User: My target is a DUF4259 domain-containing protein from Burkholderia, and the site is a largely helical patch of its surface.

Target sequence: MGAWGFEPWGNDESVSWFAKFIKSCNLTMVKDSFDNFNEADEVKYEQIRAACYILQFLAKPYIWQQDEKNGDAKKLLERGVEILGNMINPPNSKWTFLEMWDSEDGIIGSVESQIFELKKCLSEWKA

Starting nanobody: DVQLVESGGGLVQPGGSLRLSCAASESIAGIRLLAWYRQGPGEQRELVAVIFSTGRQIYADSVKGRFTISRDNAKNMVYLLMSNLRPEDTAVYYCNRDENSPWGQGTQVTVSS

Backbone model:
């Protein structure tokens, strides 16, 4: 067995299983969430948070890298970091995420944790 | 463009401590996120810790409780205080603001077993 780590994605058999799994899934909903994002629509903030949560598990080089139909995982991760960052540190008054949550420390901390997880995924992708 | 230069690495015994420094060429006060990464021999670069402009610090599970990231905006410095070092922490350590920014040369940390 080809292996390079103890995690479920650290061997050839598991990576092949993930590739088949991803091909059988329709992940266009994730890509669409990023493509249709609009800071003026408050529903979109929570949809992006959900999509980013899915990405933190699936947007790995040894899982996602062979399914270009659902979008470029690295680009989606980068976009997610940008959007989440703007939500908690708005570039202008059109971004109302903090107002929607009454600037609760709990939600800011939750989004910061999501940013960390996405950047962790990004560091695994080849530059 | 902000240049970030790492220093403070060295050879240390298991259980030892080191403080890494990252000197910025310009003000870091407005930089939303600064981070430390590391790359072990033959491994991918991995995120170790981040510090947000809010002061919030987040760590990889492998270093949580042992490493502390901090920033000194007055000195334009980012630090990584590493305690209770293990052989697994042996790596070249880098600081950066995002993955699309140029990487510095890094600073080597070697923890001898």

How do they meet, numbering each chain sequentially?

Model: In the nanobody's CDR2, Phe52, Thr54, Arg56 and Ile58 surround target Glu112. Binder Leu47, Val50 and Ile58 cover target Phe116, while binder Leu33 and Glu99 meet target Lys119. Every structure and effect here is a computer prediction, unconfirmed by experiment.

User: Does the mutant with leucine in place of Phe52 and histidine in place of Tyr59 recognize the target better?

Model: No, predicted recognition worsens sharply. Phe52 lies against target Glu112 and Ile115, while Tyr59 only grazes target Phe116. The mutant cannot be placed reliably. Leucine may fill the ring's space poorly, but either mutation could be responsible.

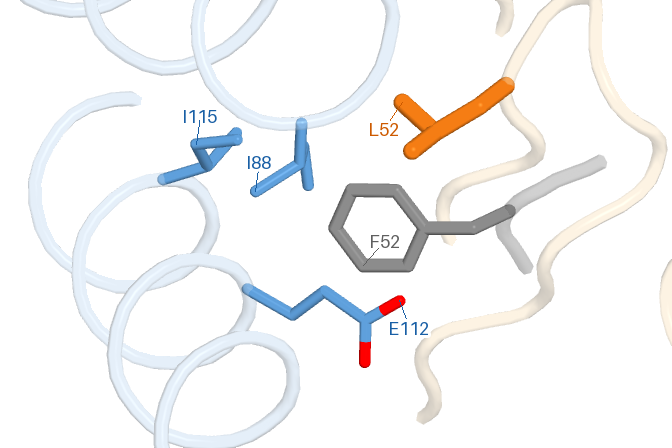
Leucine (orange) in place of Phe52 (gray), with target Ile88, Glu112 and Ile115 (blue). In every panel, a dashed line is a polar contact in that particular model; a bond that most other predictions lack is treated as absent in the text.

User: For tighter binding, is it worth synthesizing a mutant with tryptophan in place of Phe52 and isoleucine in place of Arg56?

Model: No, it is predicted to bind far worse, with no dependable pose. Isoleucine cannot reproduce Arg56's salt bridge to target Glu112, and tryptophan may be too bulky beside target Ile115.

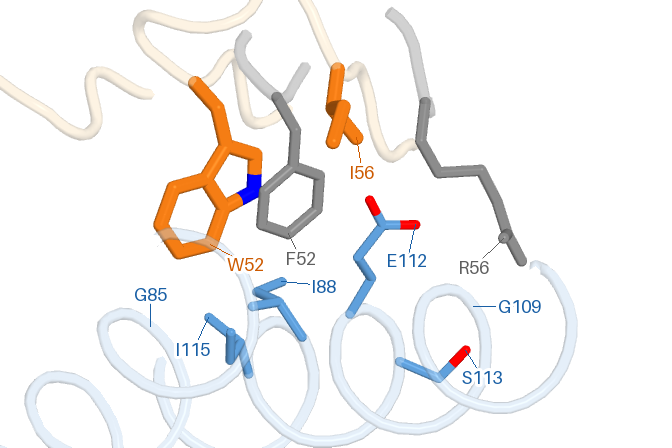
Tryptophan in place of Phe52 and isoleucine in place of Arg56, with target Glu112 and Ile115.

User: What happens with serine in place of Phe52 and tyrosine in place of Asn100?

Model: Modelled binding deteriorates greatly. Asn100, in CDR3, only brushes target Glu78, so suspicion falls on trading Phe52's broad nonpolar ring for a small polar group. Without a credible complex, that remains an inference.

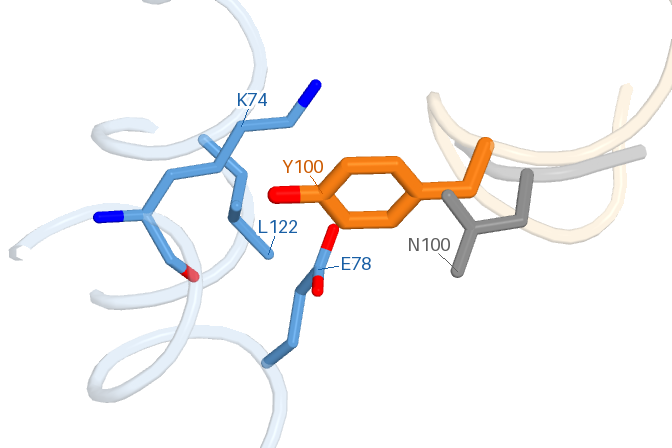
Tyrosine in place of Asn100, overlaid on the earlier pose, with target Lys74, Glu78 and Leu122.

User: What affinity change is expected from glycine in place of Arg56 and serine in place of Asp98?

Model: A large predicted decrease, with no clear binding arrangement. Glycine removes the salt bridge to target Glu112. Asp98 hardly contacts target Lys119, though its negative charge may help near that lysine.

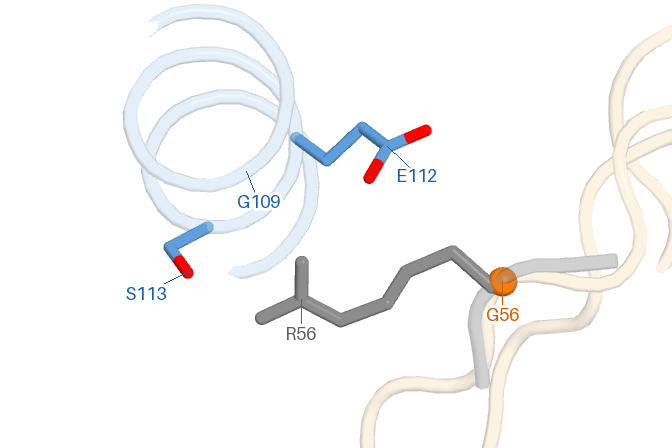
Glycine in place of Arg56, overlaid on the earlier pose, with target Gly109, Glu112 and Ser113.

User: Is binding lower or higher with leucine in place of Phe52 and valine in place of Ile58?

Model: Much lower in the prediction, and the pose is uncertain. Together the original side chains cover target Glu112, Ile115 and Phe116. Both replacements are hydrophobic but smaller, suggesting that size and shape matter here.

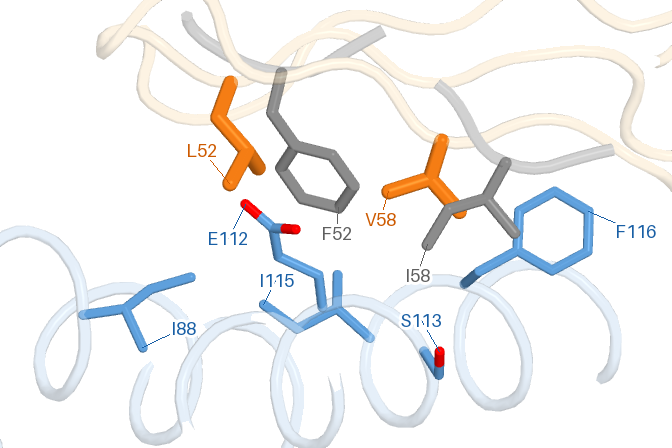
Leucine in place of Phe52 and valine in place of Ile58, with target Glu112, Ile115 and Phe116.

User: Do tyrosine in place of Phe52 and valine in place of Thr54 improve recognition?

Model: No, computed recognition is far poorer, and no convincing pose emerges. Valine lacks the hydroxyl for Thr54's hydrogen bond to target Glu112, while tyrosine adds one to a ring nestled against target Ile115. Either could be costly.

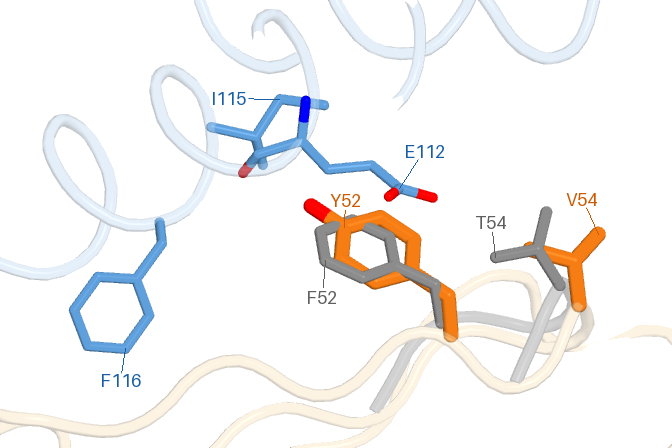
Tyrosine in place of Phe52 and valine in place of Thr54, overlaid on the earlier pose, with target Glu112 and Ile115.

User: Is a mutant with glycine in place of Arg56 and alanine in place of Ile58 worth making?

Model: Probably not; predicted binding looks unchanged, so the starting sequence remains the working design. The salt bridge to target Glu112 goes, but Ala58 still meets target Phe116. New hydrogen bonds from binder Arg32 and Ser53 to target Asn86 and Asn89, respectively, may compensate. Arg56 can therefore be spared in this setting, hinting that changing Asp98 hurt the earlier glycine mutant.

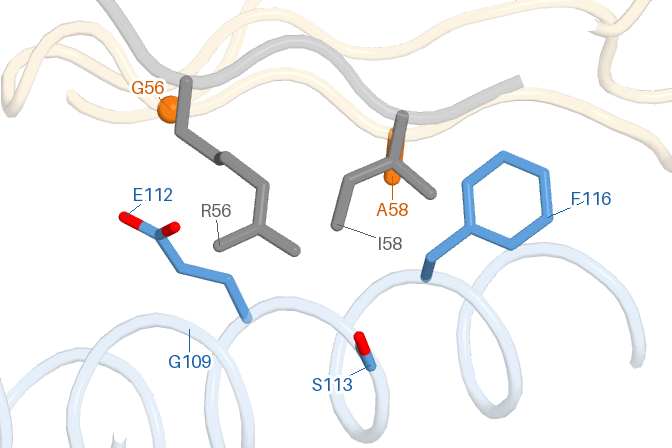
Glycine in place of Arg56 and alanine in place of Ile58, with target Glu112 and Phe116.

User: What happens when the binder carries isoleucine in place of Leu33 and valine in place of Tyr59?

Model: Predicted binding improves, and both mutations enter the working design. Ile33, in CDR1, rests against target Lys119 as leucine does, and Val59 stays marginal to target Phe116. Elsewhere, binder Arg32 gains a hydrogen bond to target Asn86, Val50 reaches target Lys119, and Ile58 reaches target Ser113. Binder Gln44 and Thr54 lose their hydrogen bonds to the target, so the contacts do not clearly explain the gain.

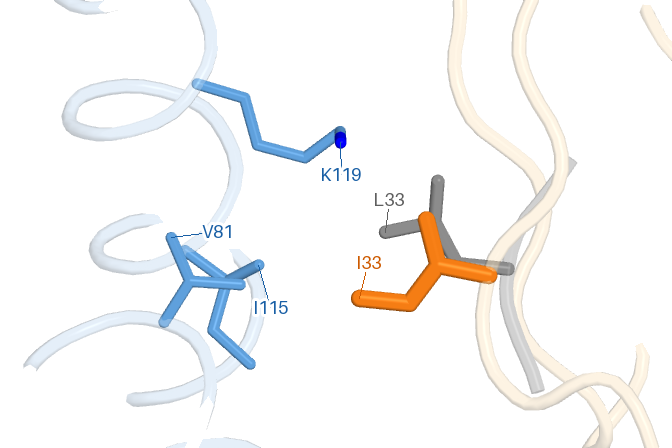
Isoleucine in place of Leu33, with target Val81, Ile115 and Lys119.

User: How should affinity change with proline in place of Val50 and tyrosine in place of Ser53?

Model: A steep decrease is expected, with no trustworthy pose. Val50 sits against target Phe116 and Lys119, and proline could distort the backbone there. Tyrosine might also crowd target Asn89, which Ser53 only skims.

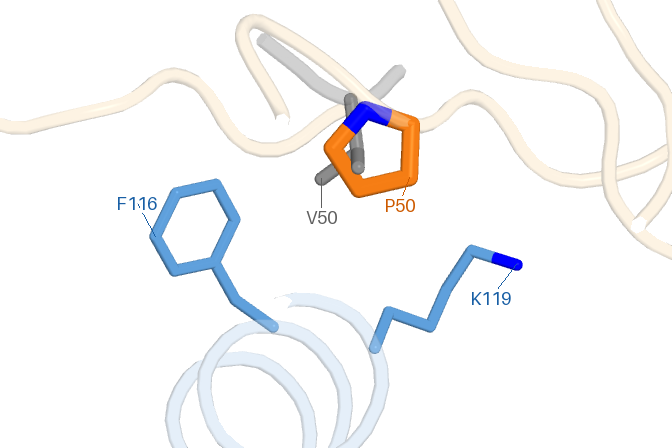
Proline in place of Val50, with target Phe116 and Lys119.

User: Is binding lower or higher with arginine in place of Ile33 and leucine in place of Phe52?

Model: Far lower, as modelled, and the complex is poorly defined. Arginine would bring positive charge beside target Lys119, where isoleucine offers nonpolar contact. Losing Phe52's ring against target Ile115 could equally be the cause.

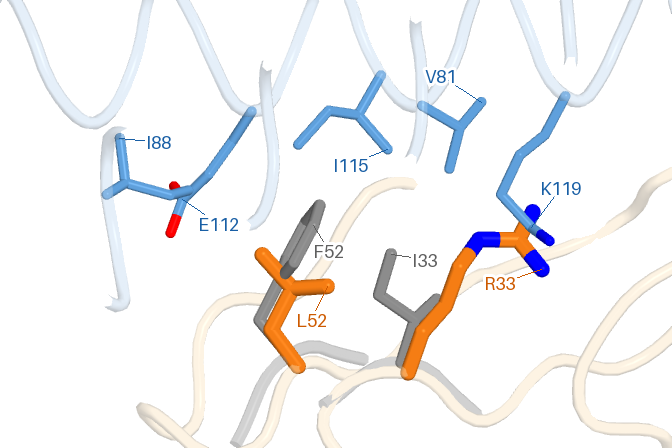
Arginine in place of Ile33 and leucine in place of Phe52, overlaid on the earlier pose, with target Ile115 and Lys119.

User: Do lysine in place of Arg32 and arginine in place of Thr54 confer better recognition?

Model: Yes, predicted recognition improves, and both are carried forward. Thr54 scarcely reaches target Glu112, whereas Arg54 forms salt bridges with target Asp105 and Glu112 and lies along Ile108. A long, positive side chain plausibly suits this acidic patch. Lys32 keeps the hydrogen bond to target Asn86 and adds one to the backbone of target Asn89, so it may share the credit. Binder Arg56 also gains hydrogen bonds to target Gly109 and Ser113, and binder Gln44 regains one to target Glu124.

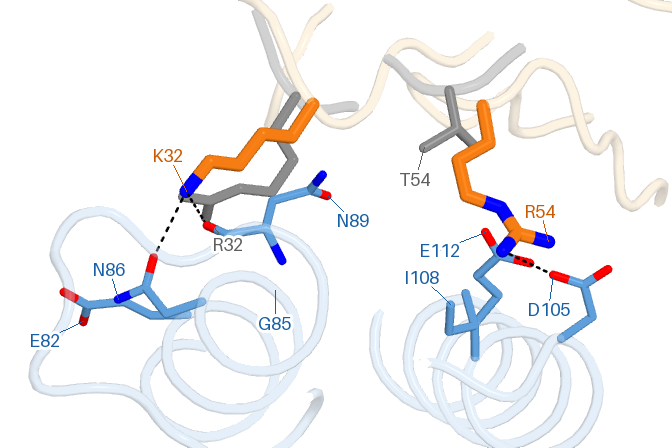
Lysine in place of Arg32 and arginine in place of Thr54, with target Asn86, Asn89, Asp105 and Glu112.

User: Is a mutant with lysine in place of Asp98 and leucine in place of Glu99 worth synthesizing?

Model: No, it is expected to bind far worse, and its placement is unreliable. Glu99 leans on target Leu122, and Asp98 lies near target Lys119. Removing both acids while adding a lysine could create repulsion there.

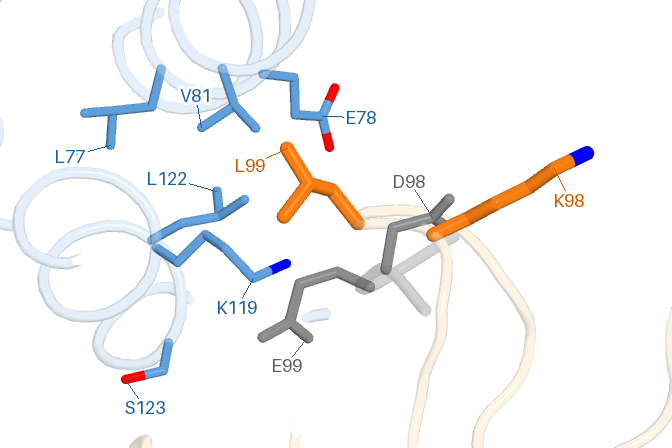
Lysine in place of Asp98 and leucine in place of Glu99, with target Glu78, Lys119 and Leu122.

User: What happens with valine in place of Glu99 and glycine in place of Ser101?

Model: Computed binding improves, and the working design takes both. Position 99 shifts from target Leu122 to target Glu78, Val81 and Glu82, where a compact, uncharged side chain may fit better than another acid. Position 101 has no consistent contact before or after, though glycine could help CDR3 bend. Binder Lys32 and Tyr37 gain packing, while hydrogen bonds to target Glu78 and the backbone of target Asn89 disappear.

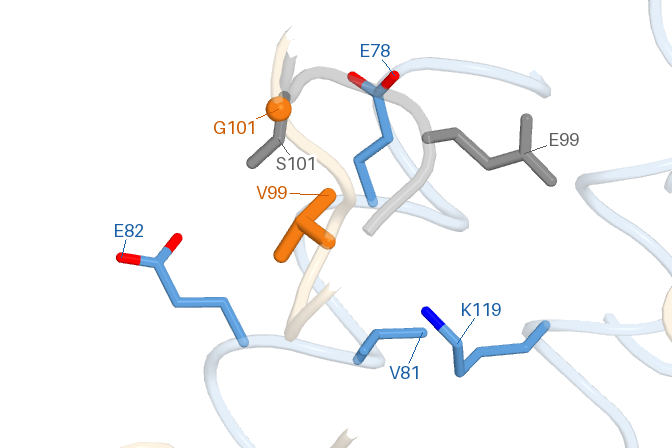
Valine in place of Glu99 and glycine in place of Ser101, with the earlier binder overlaid on the mutant's pose near target Glu78, Val81 and Glu82.

User: What affinity change is expected from serine in place of Arg54 and lysine in place of Arg56?

Model: A predicted decrease. Ser54 loses the salt bridges to target Asp105 and Glu112. Lys56 keeps its bridge to target Glu112 but lacks arginine's hydrogen bonds to target Gly109 and Ser113. Both charge and arginine's branched hydrogen-bonding tip may count.

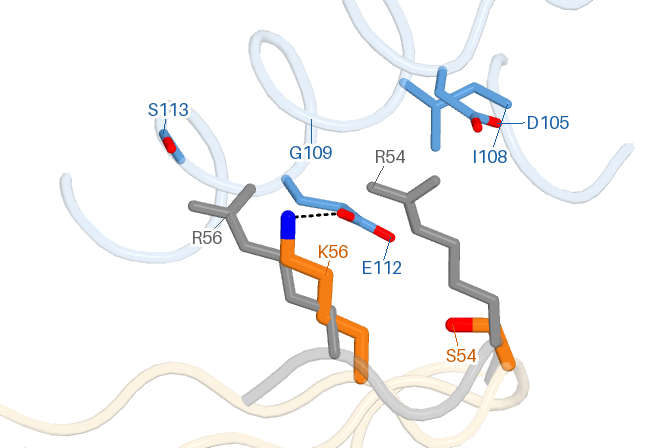
Serine in place of Arg54 and lysine in place of Arg56, with target Asp105, Gly109, Glu112 and Ser113.

User: Is binding lower or higher with tyrosine in place of Phe52 and valine in place of Ile58?

Model: Predicted binding is much lower, with no settled pose. The added hydroxyl may fit badly against target Glu112 and Ile115, and valine may cover target Phe116 less well. Alanine being tolerated at 58 in an earlier mutant points tentatively to the tyrosine.

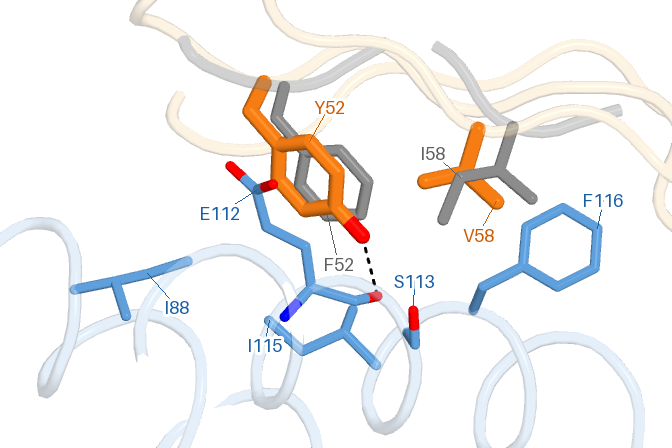
Tyrosine in place of Phe52 and valine in place of Ile58, with target Glu112, Ile115 and Phe116.

User: Do methionine in place of Val50 and tyrosine in place of Arg56 improve recognition?

Model: No, modelled recognition worsens greatly. Methionine extends valine's contact with target Phe116 to Ile115 and Lys119. Tyrosine still touches target Glu112 but loses arginine's salt bridge and hydrogen bonds. Since removing Arg56 is not always so damaging, crowding by either replacement may contribute.

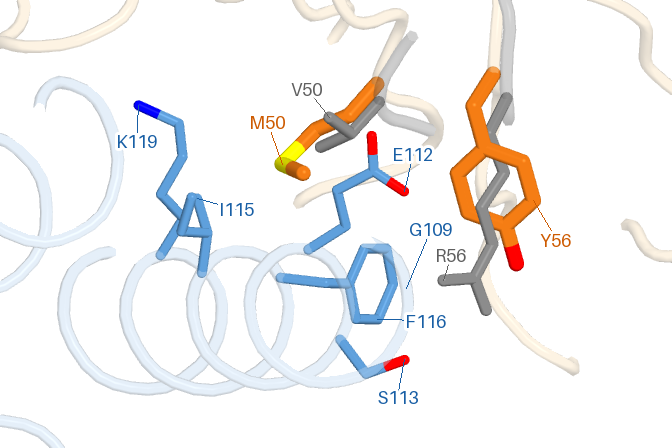
Methionine in place of Val50 and tyrosine in place of Arg56, with target Glu112, Ile115, Phe116 and Lys119.

User: Is a mutant with serine in place of Arg54 and glutamate in place of Val99 worth making?

Model: No, it is predicted to bind worse. Ser54 offers a hydrogen bond to target Glu112 instead of arginine's salt bridges. Glu99 leaves the patch around target Val81 for target Leu122 and a salt bridge with Lys119. That bridge, and a new one from binder Arg56 to target Asp105, apparently fail to compensate.

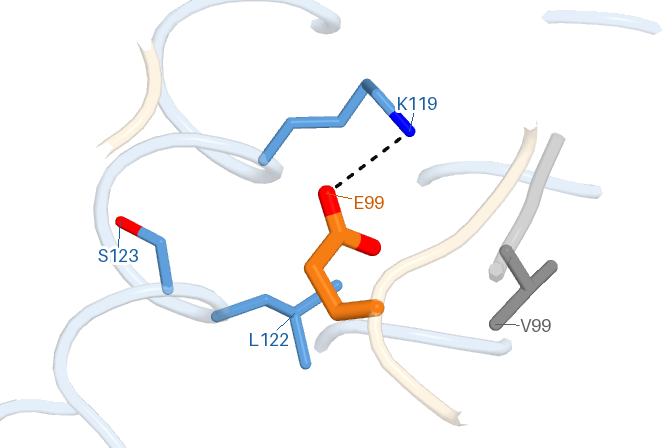
Glutamate in place of Val99, with the earlier binder overlaid on the mutant's pose near target Lys119 and Leu122.

User: What happens with glycine in place of Ser53 and alanine in place of Arg56?

Model: Predicted binding deteriorates. Glycine gives up Ser53's hydrogen bond to target Asn89, and alanine cannot make arginine's polar links to target Gly109, Glu112 and Ser113. Binder Lys32 also loses some packing, so the cost may be shared.

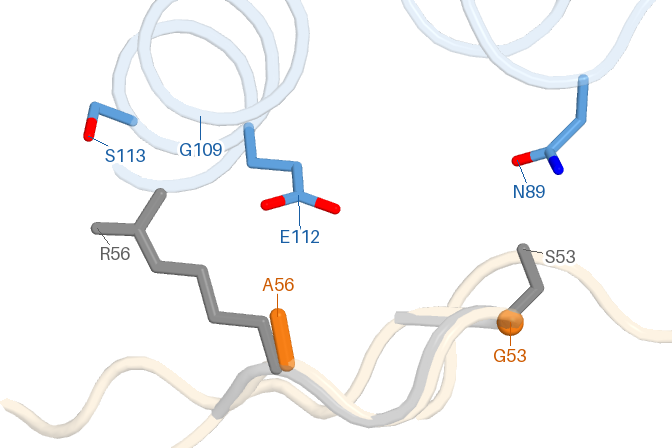
Glycine in place of Ser53 and alanine in place of Arg56, with target Asn89, Gly109, Glu112 and Ser113.

User: Which design comes out best overall?

Model: The working design with Lys32, Ile33, Arg54, Val59, Val99 and Gly101. It is predicted to bind far better than the start, through a confidently modelled interface.

Its sequence: DVQLVESGGGLVQPGGSLRLSCAASESIAGIKILAWYRQGPGEQRELVAVIFSRGRQIVADSVKGRFTISRDNAKNMVYLLMSNLRPEDTAVYYCNRDVNGPWGQGTQVTVSS

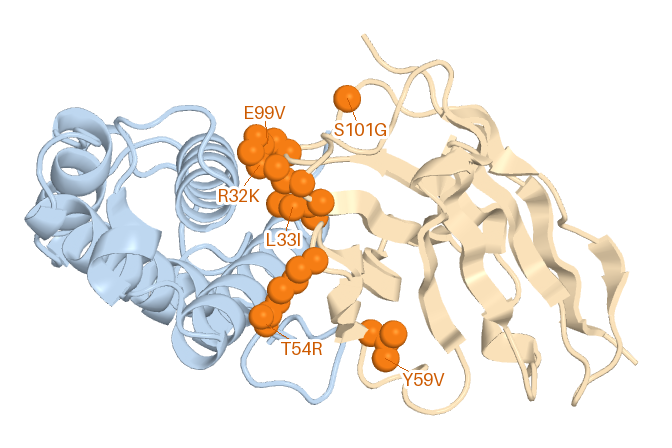
The whole final complex, with the target pale blue, the binder pale orange and side chains differing from the start as orange spheres.

User: What does this target want from a binder?

Model: The predictions favor a nonpolar center, with binder Ile33, Leu47, Val50, Phe52 and Ile58 covering target Ile115, Phe116 and Lys119. Around it, they favor arginines at 54 and 56 facing the target's acidic Asp105 and Glu112, hydrogen-bonding side chains at 32 and 53 for target Asn86 and Asn89, and a compact hydrophobic residue at 99 near target Val81. Binder Tyr37, Asn100 and the Asp98 backbone add hydrogen bonds to target Lys119.

Because the mutations come in pairs, individual preferences remain inferences. The most consistent warning is against replacing Phe52, since every mutant lacking it fares far worse. The predictions also discourage proline or extra bulk at 50, serine in place of Arg54, and positive charge at 33 or 98, beside target Lys119.